An antibody Fv against Sphingobium FtsK

How does an antibody hold a surface that mixes greasy helical side chains, charged groups and the exposed backbone of a loop? That is the chemical problem at this site on the DNA translocase FtsK from Sphingobium. Every structure and binding outcome here is a prediction, with no affinity measurement behind it.

The target sequence is: MYEGHDGRPEPSRPAPAPTADDAERFTAALSLVVDHQNASTSWLQRQMRIGYNSAQRLIEELERKGVVGPPNHIGKRDVLISAGGQPAIAIATA

The starting antibody is: VH: QVQLQQSGADLVRPGASVKLSCTASGFTLTNFFIHWVKQRPEQGLEWIGRIDPKSDNTKYAPKFQDKATLTADTSSNTAYLQLSSLTSEDTAVYYCGRGVLFISWGQGTTLTVSS VL: DIVMTQSQKLMSTSVGDRVSITCKASQIINNSLAWYQQKPGQSPKPLIYLASSRNTGVPDRFTGSGSGTDFTLTINNVQSDDLADYFCLQSHSEPFTFGAGTKLELK

Backbone model:
């Protein structure tokens, strides 16, 4: 007998718990994307010298944290966090 | 492992200039903005400015525009903060930091300006 | 310049308590807010970035909340190791500015 779980969609398969190296990799990606105002997966891949799938996961986590926008129809993403003096794409407010 | 190693404590006389260093290990300096922060016990933390080591573009807080000069030497992976016309108000601990979110900090350099 | 106000300069608490340290921005900074812990003789230790994201190695009893102008660092189940100064930082626009800090001491 179970308690109160009916009707909820099953979540996506959970990712493995992050290691210390995963956290540093994310920190570097965050700083690179914001400092350079560049959310391109292939650019990030080259800066970090990592695989494309690894770079894509970092970009997707940056999206979840509100650092980059969703991809548009050509796959480009806006950087949503200012570099403090570099142009950022303004977030429209109602 | 990412590290920012700062130069050792310095004692200087009023009117002099000093150049503080911040050497990066575990990452390439030109990939990130390097920020500098001043800390005094009663004044708290103050942002001095930042440098993009790739382009040498700099920005300074207005308070530090005529006091601080930020430079970078890519061959030594080192950023520098030069402070000019030193006074007792420049006695502080100075930190460098990597990236706009200040997640990685150097250990700090204590500067004492004393006659 | 964006002024960051920490209205509580000093807070006294007991082990096991819950404390909330506030930080208010003079204008909207979205979520570009970080929290730091500093103990005497040490460099600031990053706790929270982007208002609510914990830095690596920070215990989950530290939580950040808020957006826009009003931000809170909450420490649940305060430990003696939490005796420190706590600062906020806005990185929304240059010059970046810090709160004046809140010193947390144990009774």
């Amino acid at each position: 007998m179970y308690e109160g779980h009916d009707g909820r969609p099953e979540p996506s398969r959970p990712a493995p718990a992050p290691t210390a190296d995963d956290a540093e990799r994310f920190t570097a990606a965050l700083s690179l994307v914001v400092d350079h105002q560049n959310a391109s997966t292939s650019w990030l891949q080259r800066q970090m010298r990592i695989g494309y799938n690894s770079a894509q996961r970092l970009i997707e986590e940056l999206e979840r944290k509100g650092v980059v926008g969703p991809p548009n129809h050509i796959g480009k993403r806006d950087v949503l966090i200012s570099a403090g003096g570099q142009p950022a794409i303004a977030i429209a407010t109602a | 492992q990412v590290q920012l190693q700062q130069s050792g404590a310095d004692l200087v006389r009023p009117g002099a200039s000093v150049k503080l260093s911040c050497t990066a290990s575990g990452f390439t300096l030109t990939n990130f903005f390097i920020h500098w922060v001043k800390q005094r016990p009663e004044q708290g933390l103050e942002w001095i400015g930042r440098i993009d080591p790739k382009s040498d573009n700099t920005k300074y807080a207005p308070k530090f525009q005529d006091k601080a000069t930020l430079t970078a030497d890519t061959s030594s992976n080192t950023a520098y903060l030069q402070l000019s016309s030193l006074t007792s108000e420049d006695t502080a601990v100075y930190y460098c930091g990597r990236g706009v979110l200040f997640i990685s900090w150097g250990q700090g350099t204590t500067l004492t300006v004393s006659s | 310049d964006i002024v960051m106000t920490q209205s509580q300069k000093l807070m006294s608490t007991s082990v096991g308590d819950r404390v909330s340290i506030t930080c208010k921005a003079s204008q909207i900074i979205n979520n570009s807010l970080a929290w730091y812990q500093q103990k005497p003789g040490q460099s600031p230790k990053p706790l929270i970035y982007l208002a609510s994201s914990r830095n690596t190695g920070v215990p989950d009893r530290f939580t950040g909340s808020g957006s826009g102008t009003d931000f809170t660092l909450t420490i649940n189940n305060v430990q003696s190791d939490d005796l420190a100064d706590y600062f906020c930082l806005q990185s929304h626009s240059e010059p970046f500015t810090f709160g004046a800090g809140t010193k947390l001491e144990l009774k």

Numbering runs sequentially along each chain, and antibody residues are marked heavy or light. Initially, the heavy chain meets the target's helical stretch from T27 to H36, while the light chain reaches target F26, L30, K65 and G84.

We begin with G to Q at heavy position 99 and E to Q at light position 94, which the calculation disfavors. The CDR-H3 glycine grazes target S31 and D35, and the CDR-L3 glutamate bonds backbone to backbone with target G84. The variant cannot be placed reliably, so contacts offer no explanation. The start remains the running best.

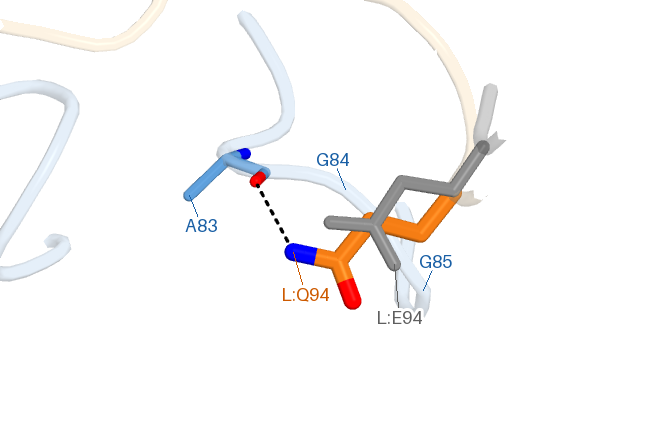
E to Q at light position 94 near target A83, G84 and G85, with the old side chain gray, the new orange and the target blue. Only one of the repeated predictions is pictured each time, with dashes for its possible hydrogen bonds; the text goes by what most predictions agree on, which may be fewer bonds.

With N to L at heavy position 31, in CDR-H1, the modelled interaction gets stronger. Both residues hydrogen-bond through their backbone to target H36, so that contact does not explain the gain. Leucine may better suit the nonpolar neighborhood of target L32. This becomes the running best.

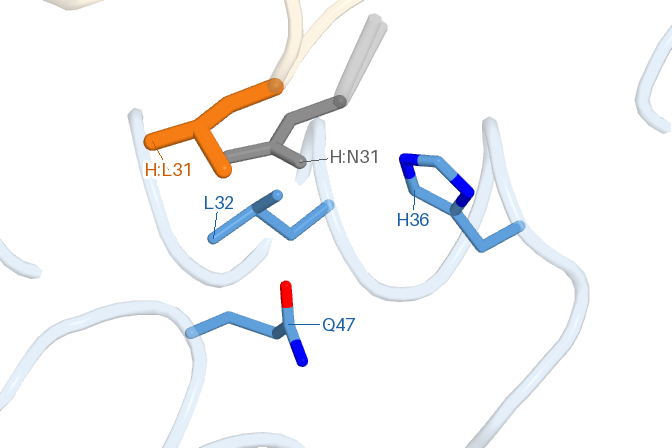
N to L at heavy position 31, near target L32, H36 and Q47.

In CDR-H3, V to A at heavy position 100 with I to L at heavy position 103 is computed to be favorable. Alanine gives up packing against target V34 and A83 but keeps the backbone hydrogen bond to D35. Leucine, like isoleucine, rests against target T27. Light S91 gains a backbone bond to target G84, suggesting that the interface resettles. Both substitutions carry forward.

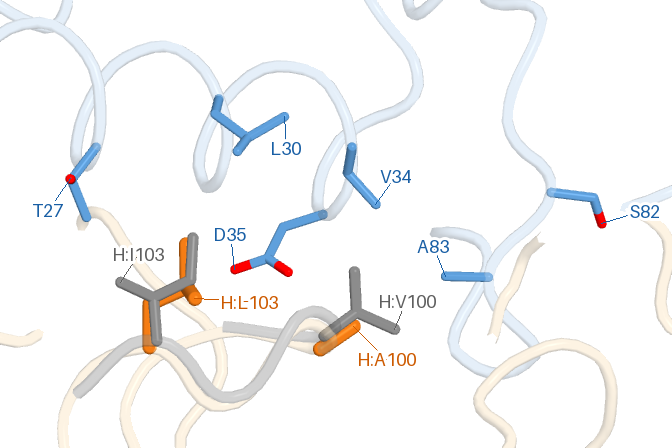
V to A at heavy position 100 and I to L at heavy position 103, near target T27, V34, D35 and A83.

Now take F to N at heavy position 32, F to V at heavy position 33 and S to R at light position 53. We expect a much weaker binder. Heavy F32 covers target A28, S31 and L32, whereas asparagine only brushes S31. Valine still touches target D35, but backbone bonds to D35 and H36 disappear. New contacts, including the arginine's against target K65, apparently cannot compensate.

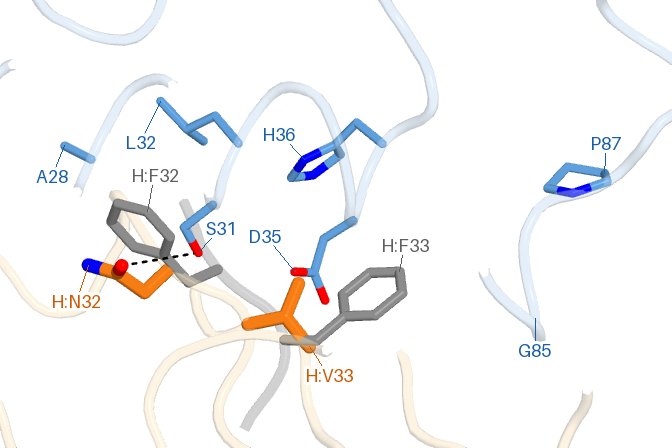
F to N at heavy position 32 and F to V at heavy position 33, near target A28, S31, L32 and D35.

G to S at heavy position 99 with Y to S at light position 49 leaves the modelled interaction about level. Heavy S99 adds packing against target S31 and a hydrogen bond to D35, while removing the framework tyrosine sacrifices its contact with target L30. Gains and losses may cancel, and the running best stays.

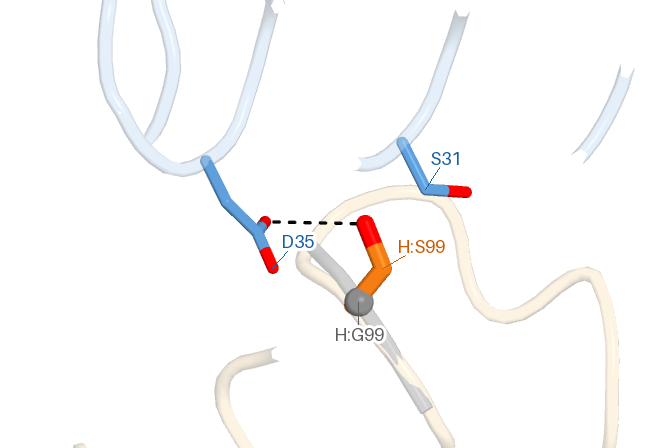
G to S at heavy position 99, beside target S31 and D35.

Combining F to L at heavy position 102, H to Y at light position 92 and E to Y at light position 94 is favored by the calculation. Light position 92 trades a backbone bond with target G84 for packing and a backbone hydrogen bond at S82. Light position 94 stays against target G84, and neither residue at heavy position 102 makes a lasting target contact. Tyrosine rings may suit this loop, but no substitution is isolated. All three join the running best.

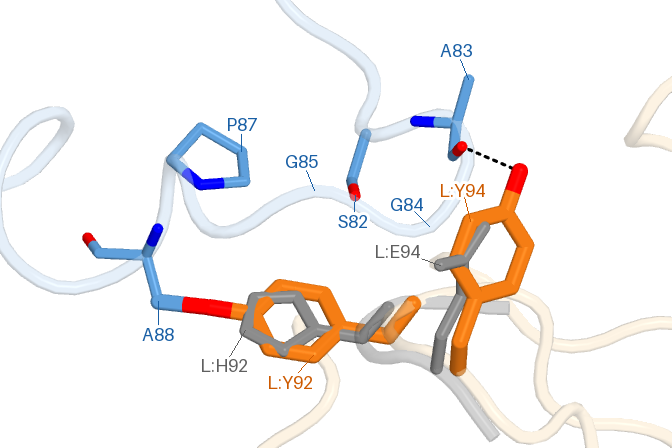
H to Y at light position 92 and E to Y at light position 94, along target S82 to G85.

The modelled interaction gets its next test from F to L at heavy position 32 and Y to W at light position 49, and it gets weaker. Leucine reaches target D35 but loses A28, and target E24 loses both its packing with heavy V2 and its salt bridge to heavy R98. Tryptophan adds target F26 and V67, seemingly too little in return.

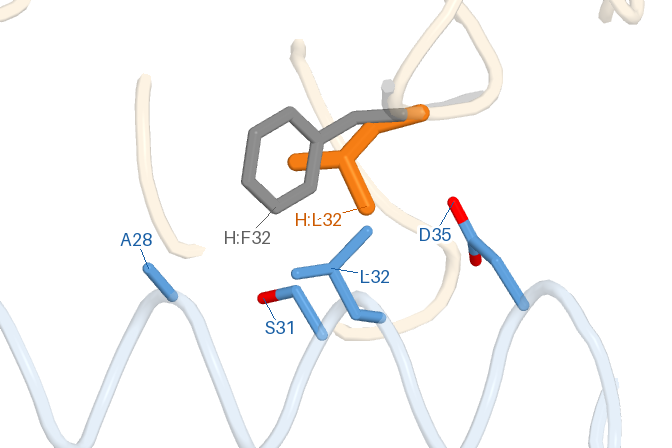
F to L at heavy position 32, near target A28, S31, L32 and D35.

F to V at heavy position 32 with L to T at heavy position 103 is strongly disfavored by the calculation. Valine keeps target S31 and L32 but again misses A28. Threonine still meets target T27, though with a smaller, more polar side chain. Reduced nonpolar burial is a plausible cause.

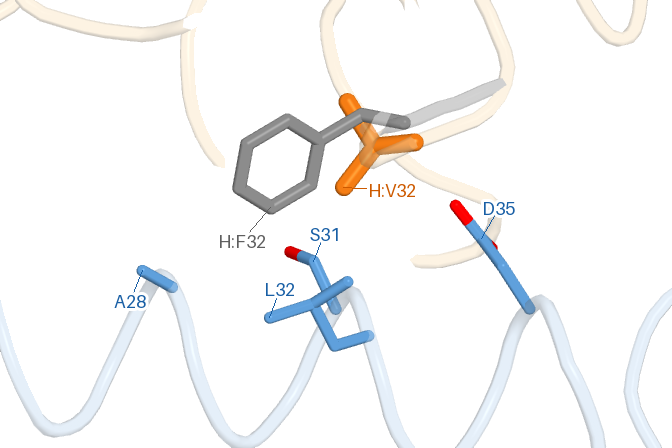
F to V at heavy position 32, near target A28, S31 and L32.

Consider L to M at heavy position 31 and L to P at heavy position 101, a pair computed to be very unfavorable. Methionine loses the backbone bond to target H36 and only skims L32, H36, Q47 and M48. Proline preserves the contact with target L30 but may reshape CDR-H3, and light F96 comes away from target G84.

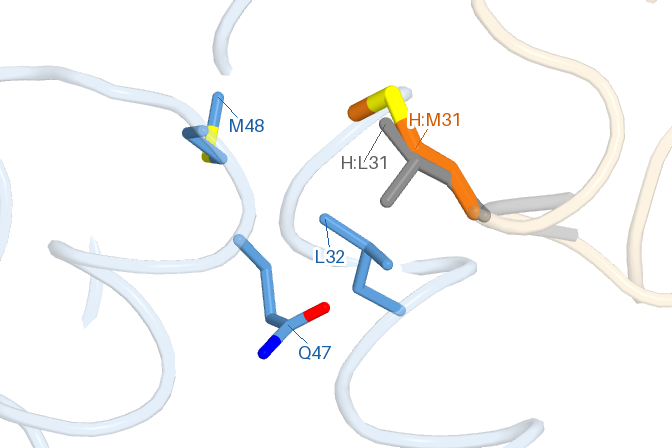
L to M at heavy position 31, near target L32, Q47 and M48.

In CDR-L3, S to V at light position 91 and S to Q at light position 93 are together computed to be neutral. Valine turns a glancing contact into a backbone bond with target G84, while glutamine, like serine, hardly reaches target G84 and G85. Neither is kept.

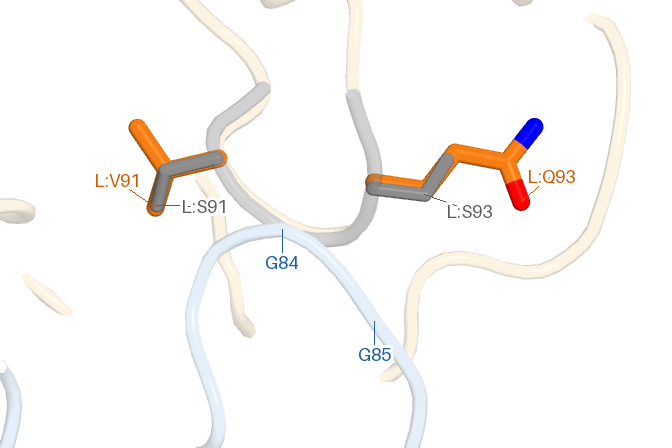
S to V at light position 91 and S to Q at light position 93, beside target G84 and G85.

A variant with F to W at heavy position 33, L to R at light position 50 and Y to D at light position 92 is expected to be a weaker binder. Tryptophan retains the contacts with target D35, and arginine keeps target I81 while adding G66. Aspartate exchanges tyrosine's hold on target S82 for a backbone bond to G85. Lost packing, or stripping water from the new charges, could be responsible.

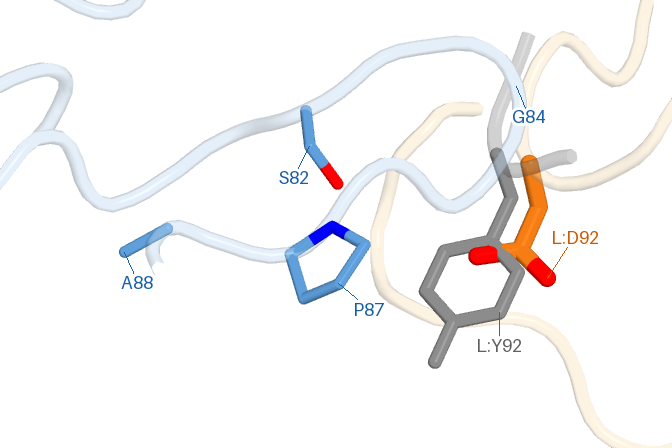
Y to D at light position 92, near target S82, G84 and P87.

N to I at light position 31, Y to W at light position 49 and S to D at light position 53 leave predicted binding essentially unchanged. Faint contacts become isoleucine packing against target I81 and an aspartate salt bridge to target K65, and tryptophan adds target F26. The extra contacts do not explain this flat result, and the running best stands.

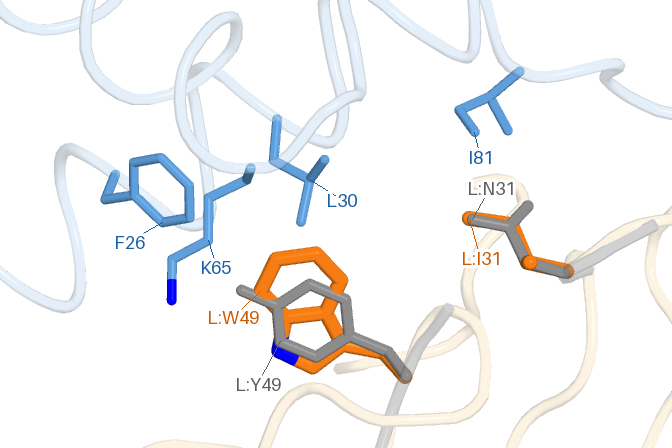
Y to W at light position 49 and N to I at light position 31, near target F26, L30, K65 and I81.

With F to L at heavy position 32, N to Q at light position 30 and Y to F at light position 92, the modelled interaction gets weaker. Light F92 keeps target S82 and adds backbone bonds to G84 and G85, while glutamine newly grazes target L80 and S82. But target A28 and E24 lose the same contacts as in the earlier heavy L32 variant, which casts suspicion on that leucine.

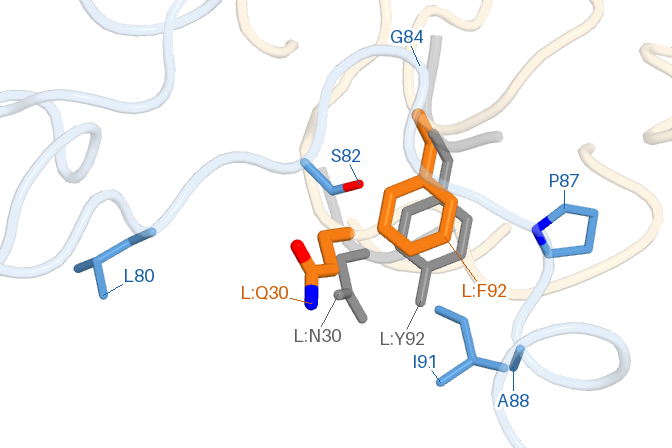
Y to F at light position 92 and N to Q at light position 30, near target L80, S82 and G84.

L to V at heavy position 31 with L to F at light position 50 is expected to bind far more weakly. The CDR-L2 phenylalanine keeps target I81 and adds G66. Valine leans on target L32 but loses the bond to H36, perhaps because branching close to the backbone shifts CDR-H1.

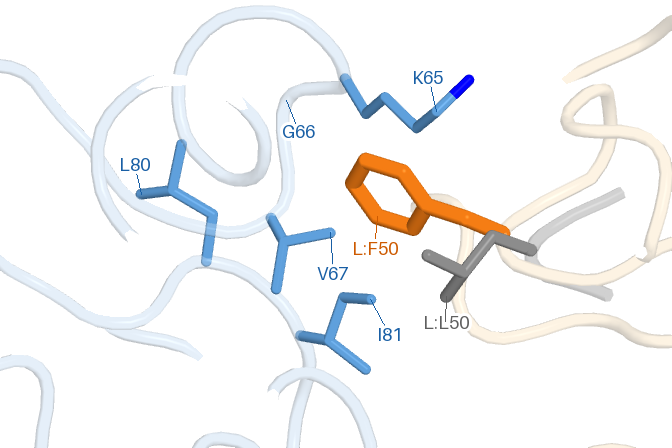
L to F at light position 50, near target K65, G66 and I81.

Y to K at light position 92 makes no appreciable difference to the calculation. Lysine replaces the contacts at target S82 with backbone bonds to G84 and G85, suggesting that a ring is not essential here. The tyrosine stays.

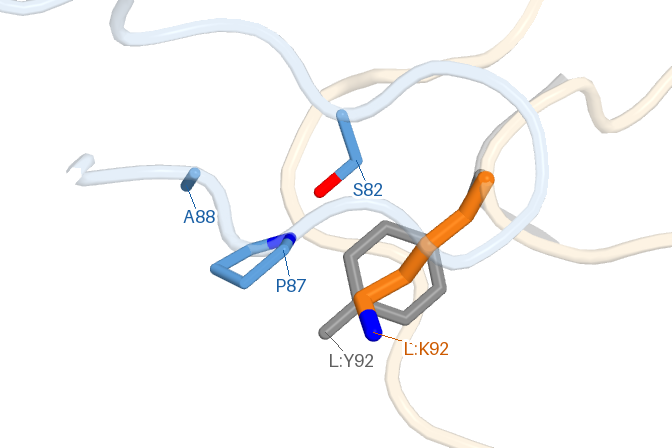
Y to K at light position 92, near target S82, P87 and A88.

The best design overall carries heavy L31, A100, L102 and L103 with light Y92 and Y94. Its interface is modelled with confidence, and it is expected to be a far stronger binder than the start.

Its sequence is: VH: QVQLQQSGADLVRPGASVKLSCTASGFTLTLFFIHWVKQRPEQGLEWIGRIDPKSDNTKYAPKFQDKATLTADTSSNTAYLQLSSLTSEDTAVYYCGRGALLLSWGQGTTLTVSS VL: DIVMTQSQKLMSTSVGDRVSITCKASQIINNSLAWYQQKPGQSPKPLIYLASSRNTGVPDRFTGSGSGTDFTLTINNVQSDDLADYFCLQSYSYPFTFGAGTKLELK

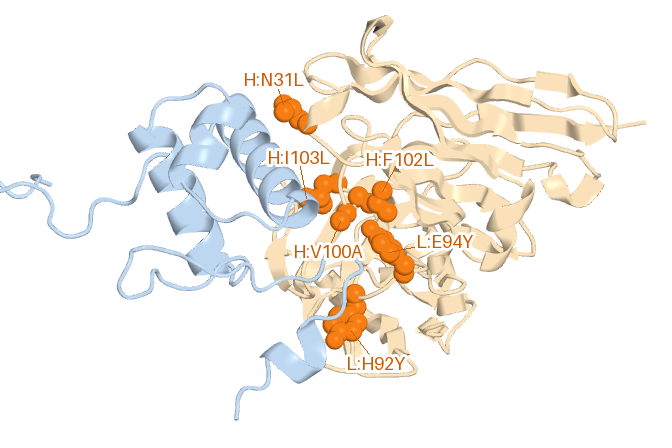
The whole final complex, with the target pale blue, the antibody pale orange and the substituted side chains as orange spheres.

So what does this target want? Along the helix, the predictions favor phenylalanine at heavy position 32, covering target A28, S31 and L32, and leucine at heavy position 31, with its backbone bonded to target H36. The backbones of heavy F33 and the small A100 hold target D35, heavy L101 and L103 cover target L30 and T27, and heavy R98 pairs with target E24.

On the light chain, the favored design sets nonpolar L50 against target I81 and aromatic residues at positions 92, 94 and 96 against target S82 and G84, although lysine serves about equally at 92. Extra contacts around target K65 bring no evident predicted gain. Above all, the predictions argue against shrinking heavy F32 or losing the bond to target H36, bearing in mind that both warnings come from variants with several substitutions.